User: The target is a bacterial cyclophilin-like domain-containing protein.

Target sequence: MGCAPHSTEPNPAESTENIAAMPAPAPQNSREDTANQISIRAGETVFTATLADNSSAQALKDLLRAGPLTVDLHDYNNMEKVGTLGTTLPENDERITTGPGDLILYQGNSLCIYYDTNTWDFTRLGKINGVTQAELKQALGEGDISVTLELLIPQ

Starting minibinder: DEKLEEALEKIEKDYEKLQKNAEQSYKELMEKHGGKPSEEDLKDFLDFIEYHTEFFLANAAEILAAL

Computed backbone of the complex, before any changes:
Amino acid sequence: MGCAPHSTEPNPAESTENIAAMPAPAPQNSREDTANQISIRAGETVFTATLADNSSAQALKDLLRAGPLTVDLHDYNNMEKVGTLGTTLPENDERITTGPGDLILYQGNSLCIYYDTNTWDFTRLGKINGVTQAELKQALGEGDISVTLELLIPQ
Amino acid sequence: DEKLEEALEKIEKDYEKLQKNAEQSYKELMEKHGGKPSEEDLKDFLDFIEYHTEFFLANAAEILAAL
């Protein structure tokens, strides 16, 4: 039965709403804000990542407000890339099992980008959006690589 | 001198975390295998702990080298 369109009522909302808001409420507004998004450039590949909601990730974001940050990463056991941030950030260690794209702060001063699973007490900084292990390994390579982190929203 | 003391305190904290993590991981290994991990499971566990131990040592050396 299509009376479901009961909708004979013109609830089409359109009519009385909107008090006001702009015509495009929402949409794309604060909920679509990318203030917690960063880019990670590795050679010719650029990933985006979503930062976690904790003081460690906020401290990383604060570093990136001063400009892009380049981290020299080394591969460990084909499981992750790891390198020093050059400074110590607040730690919020939790028992975490990592997966592809996890961004981890280890021992307060090291950035790890994980390919694989590792269960340990880590601080989560964020996660690379929408990647597979294979895509990460291809982009980051088997050896040392420098990556550049940068805020996606202009300051 | 203050930088040295801060560096040593950080290293000590990292070592304490390594010890607690290793103990926790051992308990998890035993629980996963009902108290009877195979020799291969034990070897994989020891390699896993060795990884974190080597990371701790390398990071400690880097912290000291930055002084």

Advisor: All structures and binding effects here are computed predictions, not measurements.

User: I'm worried the binder swap F48K might wreck binding. Should I be?

Advisor: No, it's predicted to enhance it. On binder helix 2, F48 rests against the target's N118 and W120. Lysine still lies against W120 and adds a hydrogen bond to the target's T119 backbone, so a long chain with a polar tip seems to suit this spot. F48K enters the baseline, the best design so far, on which each round builds.

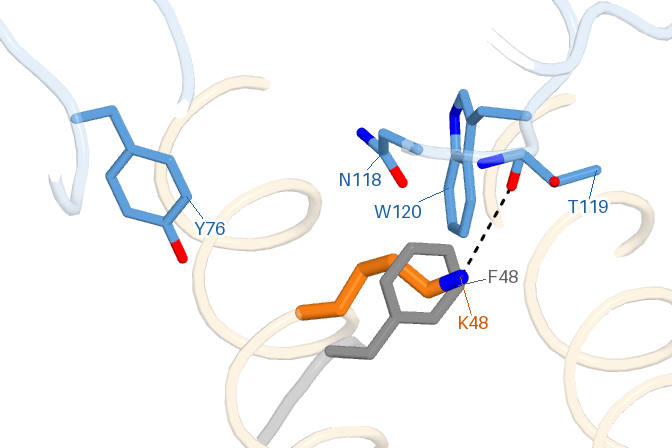
F48K, with the old side chain gray, the new one orange, and target Y76, N118, T119 and W120 blue. Dashes in these pictures mark polar contacts in a single prediction; some don't hold up in repeat predictions, and the text doesn't count them.

User: Rate K10Q for its effect on binding.

Advisor: Harmful, the predictions suggest. K10, on helix 1, forms a salt bridge with target E91 and a hydrogen bond to the target's Q107 backbone. Neutral glutamine holds neither, which probably explains the decline, though contacts also shift elsewhere. K10 stays.

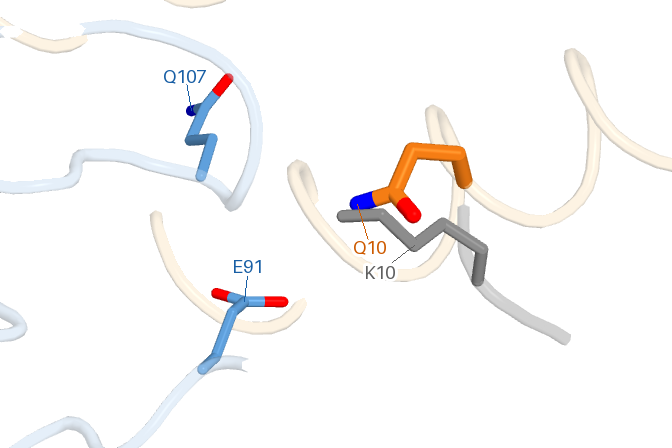
K10Q beside target E91 and Q107.

User: Is binding lost with E28A/Y51E?

Advisor: Predicted binding declines sharply, so the baseline stands. E28 on helix 1 pairs with target R95, while Y51 on helix 2 leans on target Y76 and hydrogen-bonds to E80. The variant can't be placed reliably. Removing a salt bridge and putting an acid near E80 could both hurt, but this round can't separate them.

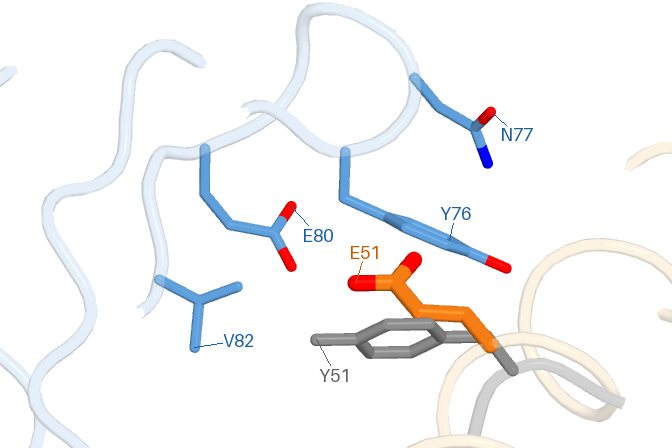
Y51E with target Y76, N77, E80 and V82.

User: Should I worry that H52D might wreck binding?

Advisor: Yes, binding is predicted to worsen greatly. H52 on helix 2 nestles among the target's Y106, W120 and F122, hydrogen-bonding to Y106. No trustworthy pose emerges with aspartate, plausibly because a short, charged group fits poorly among aromatic rings. The swap is dropped.

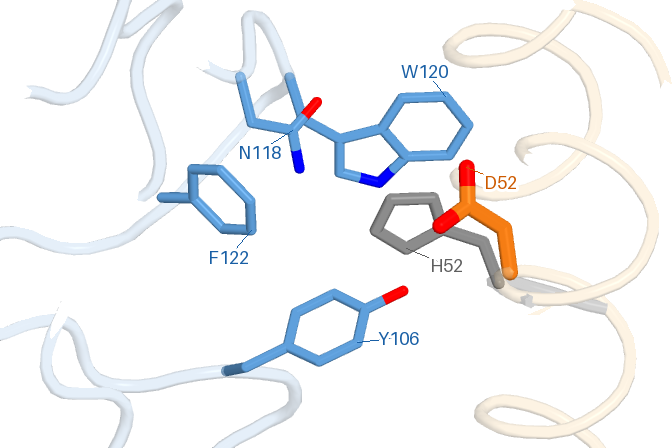
H52D laid onto the earlier design's pose, with target Y106, N118, W120 and F122.

User: How would you rate L18V?

Advisor: Neutral, by prediction. L18 on helix 1 sits against target W120, while the shorter valine only grazes it and the target's Y106 and Q107. That leucine contact apparently contributes little. The baseline keeps L18.

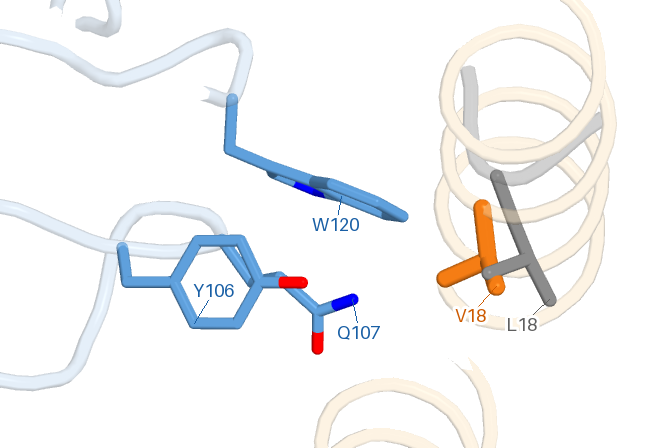
L18V near target Y106, Q107 and W120.

User: Is binding lost with A22K/I63R?

Advisor: No, a gain is predicted. Position 22 on helix 1 just brushes target W120 either way. On helix 2, I63 has no lasting contact, whereas the long, polar arginine hydrogen-bonds to T88 and the Q107 backbone in the target's loops. Those bonds are a plausible explanation, though neither swap is tested alone. Both join the baseline.

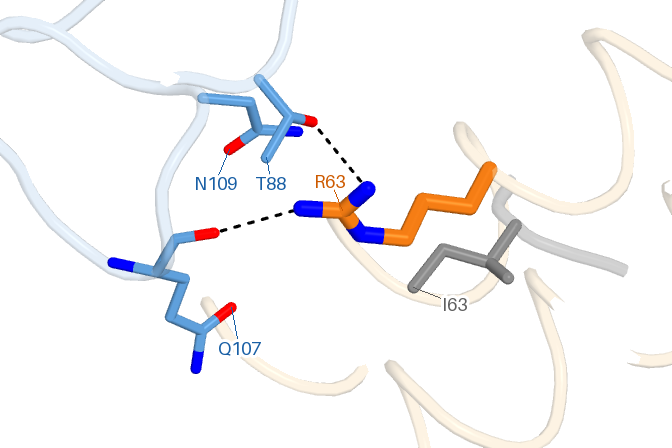
I63R with target T88, Q107 and N109.

User: I'm worried N21M might ruin binding. Should I be?

Advisor: Yes, a large drop is predicted. N21 on helix 1 hydrogen-bonds to target R95 and to both the side chain and backbone of D121. Methionine keeps the packing against target W120 and D121 but makes none of those bonds, suggesting that filling the space isn't enough. N21 stays.

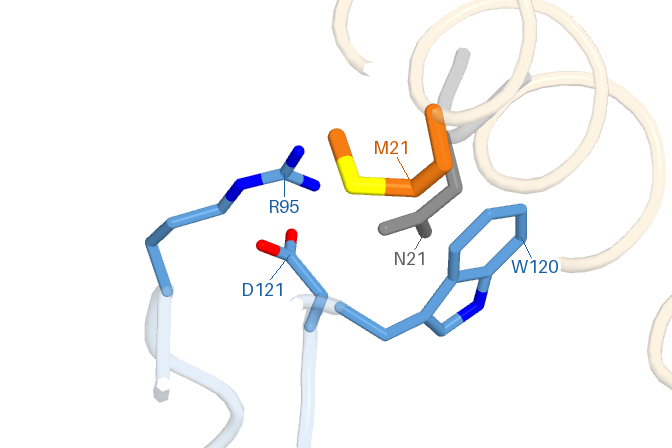
N21M beside target R95, W120 and D121.

User: Rate N21Y/K48Q as a modification.

Advisor: Very harmful, according to the predictions, so it's set aside. In this baseline, N21 has its bonds to target R95 and D121, while K48 only skims target N118. The variant has no dependable pose. A bulky ring may disrupt the asparagine's network, consistent with N21M, but this round doesn't isolate either swap.

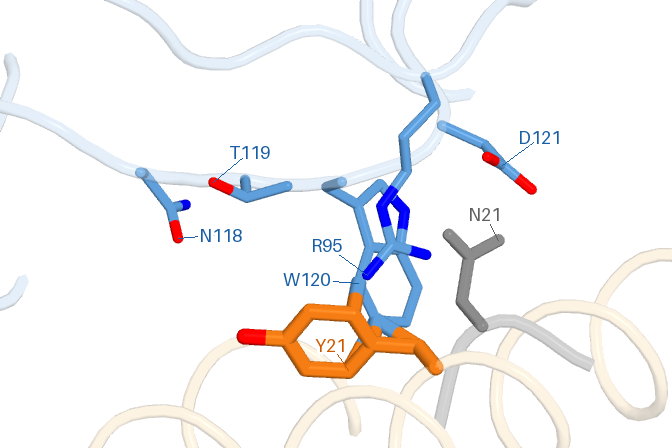
N21Y with target R95, N118, T119, W120 and D121.

User: Does L18D/E28V cost binding?

Advisor: Yes, computed binding falls steeply, and neither swap is kept. Beforehand, L18 lightly touches target W120 and E28 pairs with target R95; afterward, the binder's placement is uncertain. A charge beside the tryptophan, the missing salt bridge, or both could be responsible.

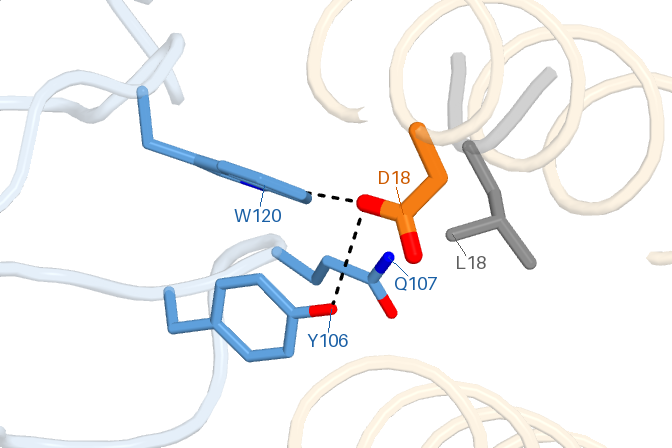
L18D near target Y106, Q107 and W120.

User: Should I be concerned about K20M?

Advisor: No, it seems to leave predicted binding alone. K20 on helix 1 forms a salt bridge with target D121, and methionine finds no steady partner. That charge pair appears dispensable, but with no gain, the baseline keeps K20.

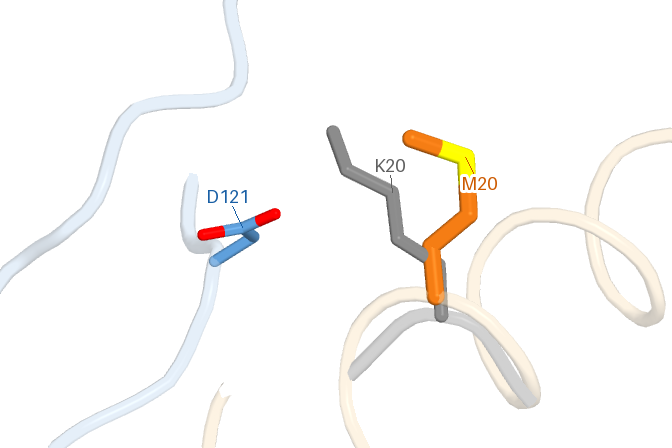
K20M beside target D121.

User: How does F55Y rate?

Advisor: It's expected to be neutral. F55 on helix 2 lies across the target's V82, Y106, Q107 and S110. Tyrosine keeps most of that packing, losing Q107 while adding a hydrogen bond to S110, perhaps an even trade. F55 remains.

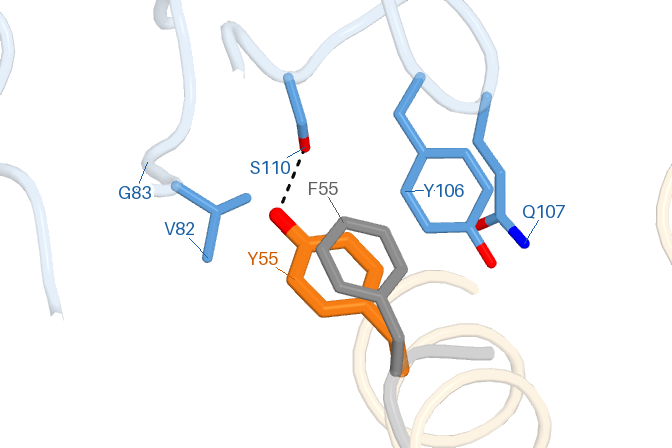
F55Y with target V82, G83, Y106, Q107 and S110.

User: Is binding lost with L18V/F55L?

Advisor: Yes, modelled binding declines, so the baseline holds. Position 18 makes only glancing contact either way, but leucine at 55 keeps just target Y106, giving up V82, Q107 and S110. Since L18V alone looks neutral on an earlier baseline, losing the broad aromatic ring is the likelier cause.

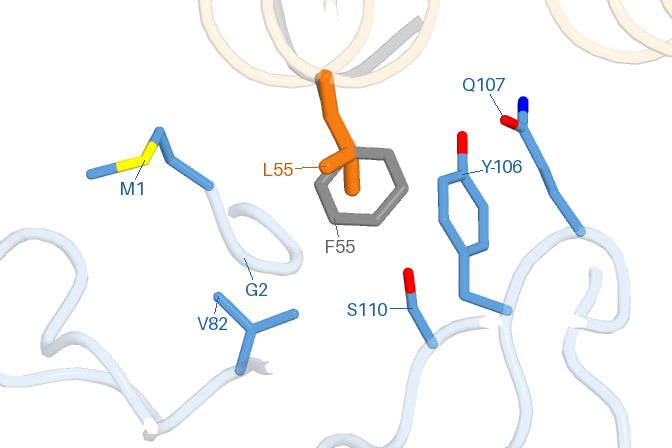
F55L with target residues including V82, Y106, Q107 and S110.

User: I'm worried E28D/E54M might wreck binding. Should I be?

Advisor: Yes, binding is predicted to be much weaker. Aspartate at 28, though shorter, still forms the salt bridge with target R95, and position 54 on helix 2 has no stable target contact before or after. The contacts don't explain this drop. Neither swap carries forward.

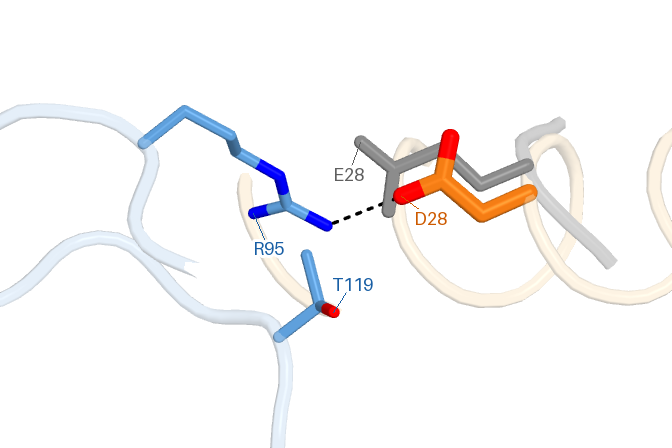
E28D near target R95 and T119.

User: Rate H52Y for its effect on binding.

Advisor: Beneficial, the predictions indicate. Tyrosine retains histidine's packing against target Y106 and W120 and its hydrogen bond to N118, but loses the Y106 hydrogen bond and the F122 contact. The binder's K48 also gains a hydrogen bond to N118. A larger ring with a polar tip may fit this aromatic patch better, unlike the small, charged aspartate. H52Y joins the baseline.

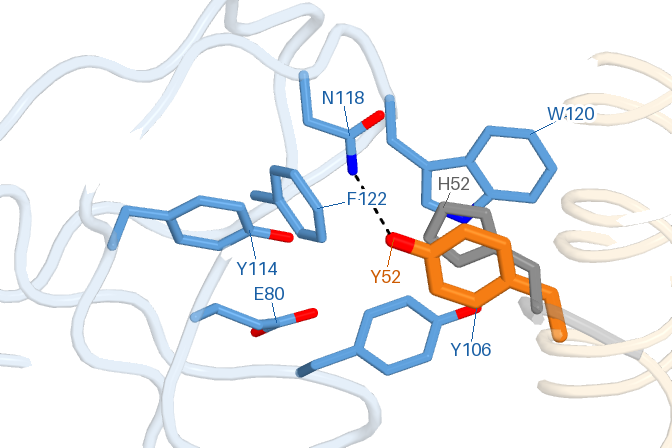
H52Y among target E80, Y106, Y114, N118, W120 and F122.

User: Is binding lost with D14P/R63H?

Advisor: Yes, it's expected to decline. D14 on helix 1 touches target Q107 and sits near the like-charged E91; proline only brushes Q107. Histidine loses R63's bonds to target T88 and Q107. Elsewhere, binder K10 lets go of E91 and Q107, and F55 of Q107, though Y52 gains target F122. Proline may distort the helix, and histidine may lack reach, but their shares are unclear. Both are discarded.

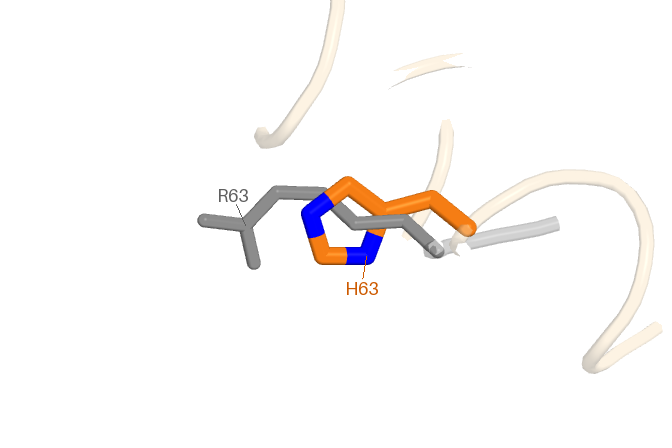
R63H, with the old binder laid onto the new pose and no target residue close enough to draw.

User: Should I worry about K48Q?

Advisor: No, predicted binding is about the same. Like lysine in this baseline, glutamine hydrogen-bonds to target N118 and the T119 backbone and lies against W120. Binder Y52 also picks up target F122. Reach and hydrogen bonding seem to matter more than charge at 48. K48 stays.

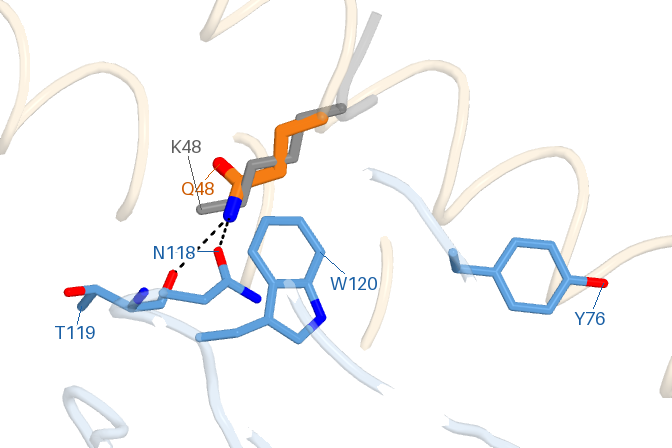
K48Q with target Y76, N118, T119 and W120.

User: How would you rate E28Y?

Advisor: Harmful, by prediction. The salt bridge to target R95 disappears, and tyrosine makes no lasting contact in its place. Losing that charge pair is the probable cause, so E28 stays.

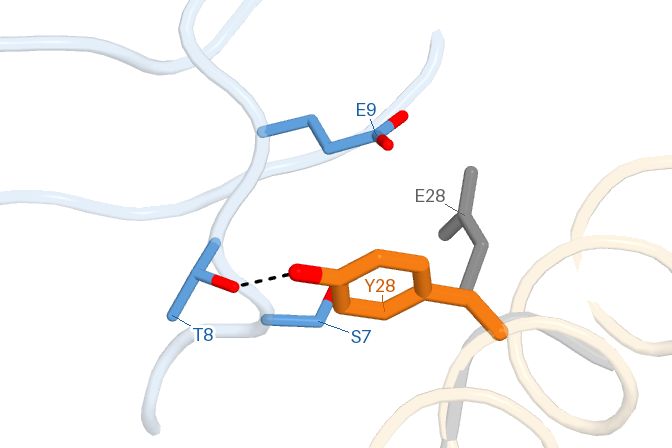
E28Y, with the old binder laid onto the new pose and target S7, T8 and E9 drawn.

User: Which design comes out best, and what does this target want?

Advisor: The design carrying A22K/F48K/H52Y/I63R, which has a confidently modelled interface and is predicted to bind far better than the start.

Its sequence: DEKLEEALEKIEKDYEKLQKNKEQSYKELMEKHGGKPSEEDLKDFLDKIEYYTEFFLANAAERLAAL

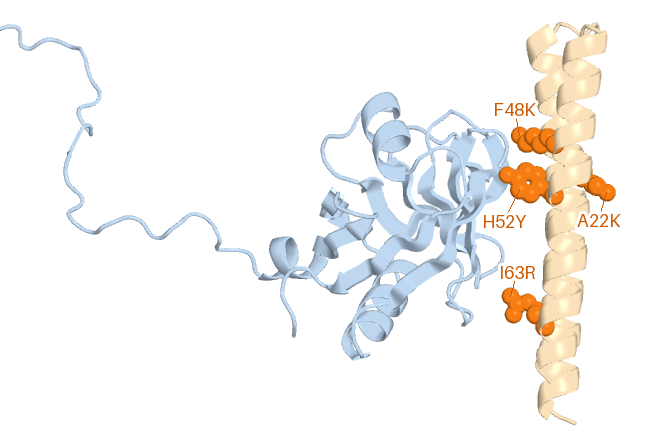
The final complex, with the target pale blue, the binder pale orange and side chains that differ from the start as orange spheres.

On binder helix 1, the predictions favor polar partners: lysine at 10 for target E91 and Q107, asparagine at 21 for target R95 and D121, and glutamate at 28 for R95. Positions 18 and 20 tolerate valine and methionine, respectively.

On helix 2, they favor aromatic rings flanked by long hydrogen-bond donors. That means tyrosine at 52 against target Y106 and W120, phenylalanine or tyrosine at 55 over target V82 and Y106, and lysine or glutamine at 48 for target N118 and T119. Y51 against target Y76 and R63 reaching target T88 and Q107 also look useful, though their evidence comes only from paired swaps.

The predictions disfavor removing the charges at 10 or 28, trading N21's hydrogen bonds for bulk, and putting aspartate at 52. Less directly, they argue against acids at 18 or 51, leucine at 55 and proline within helix 1.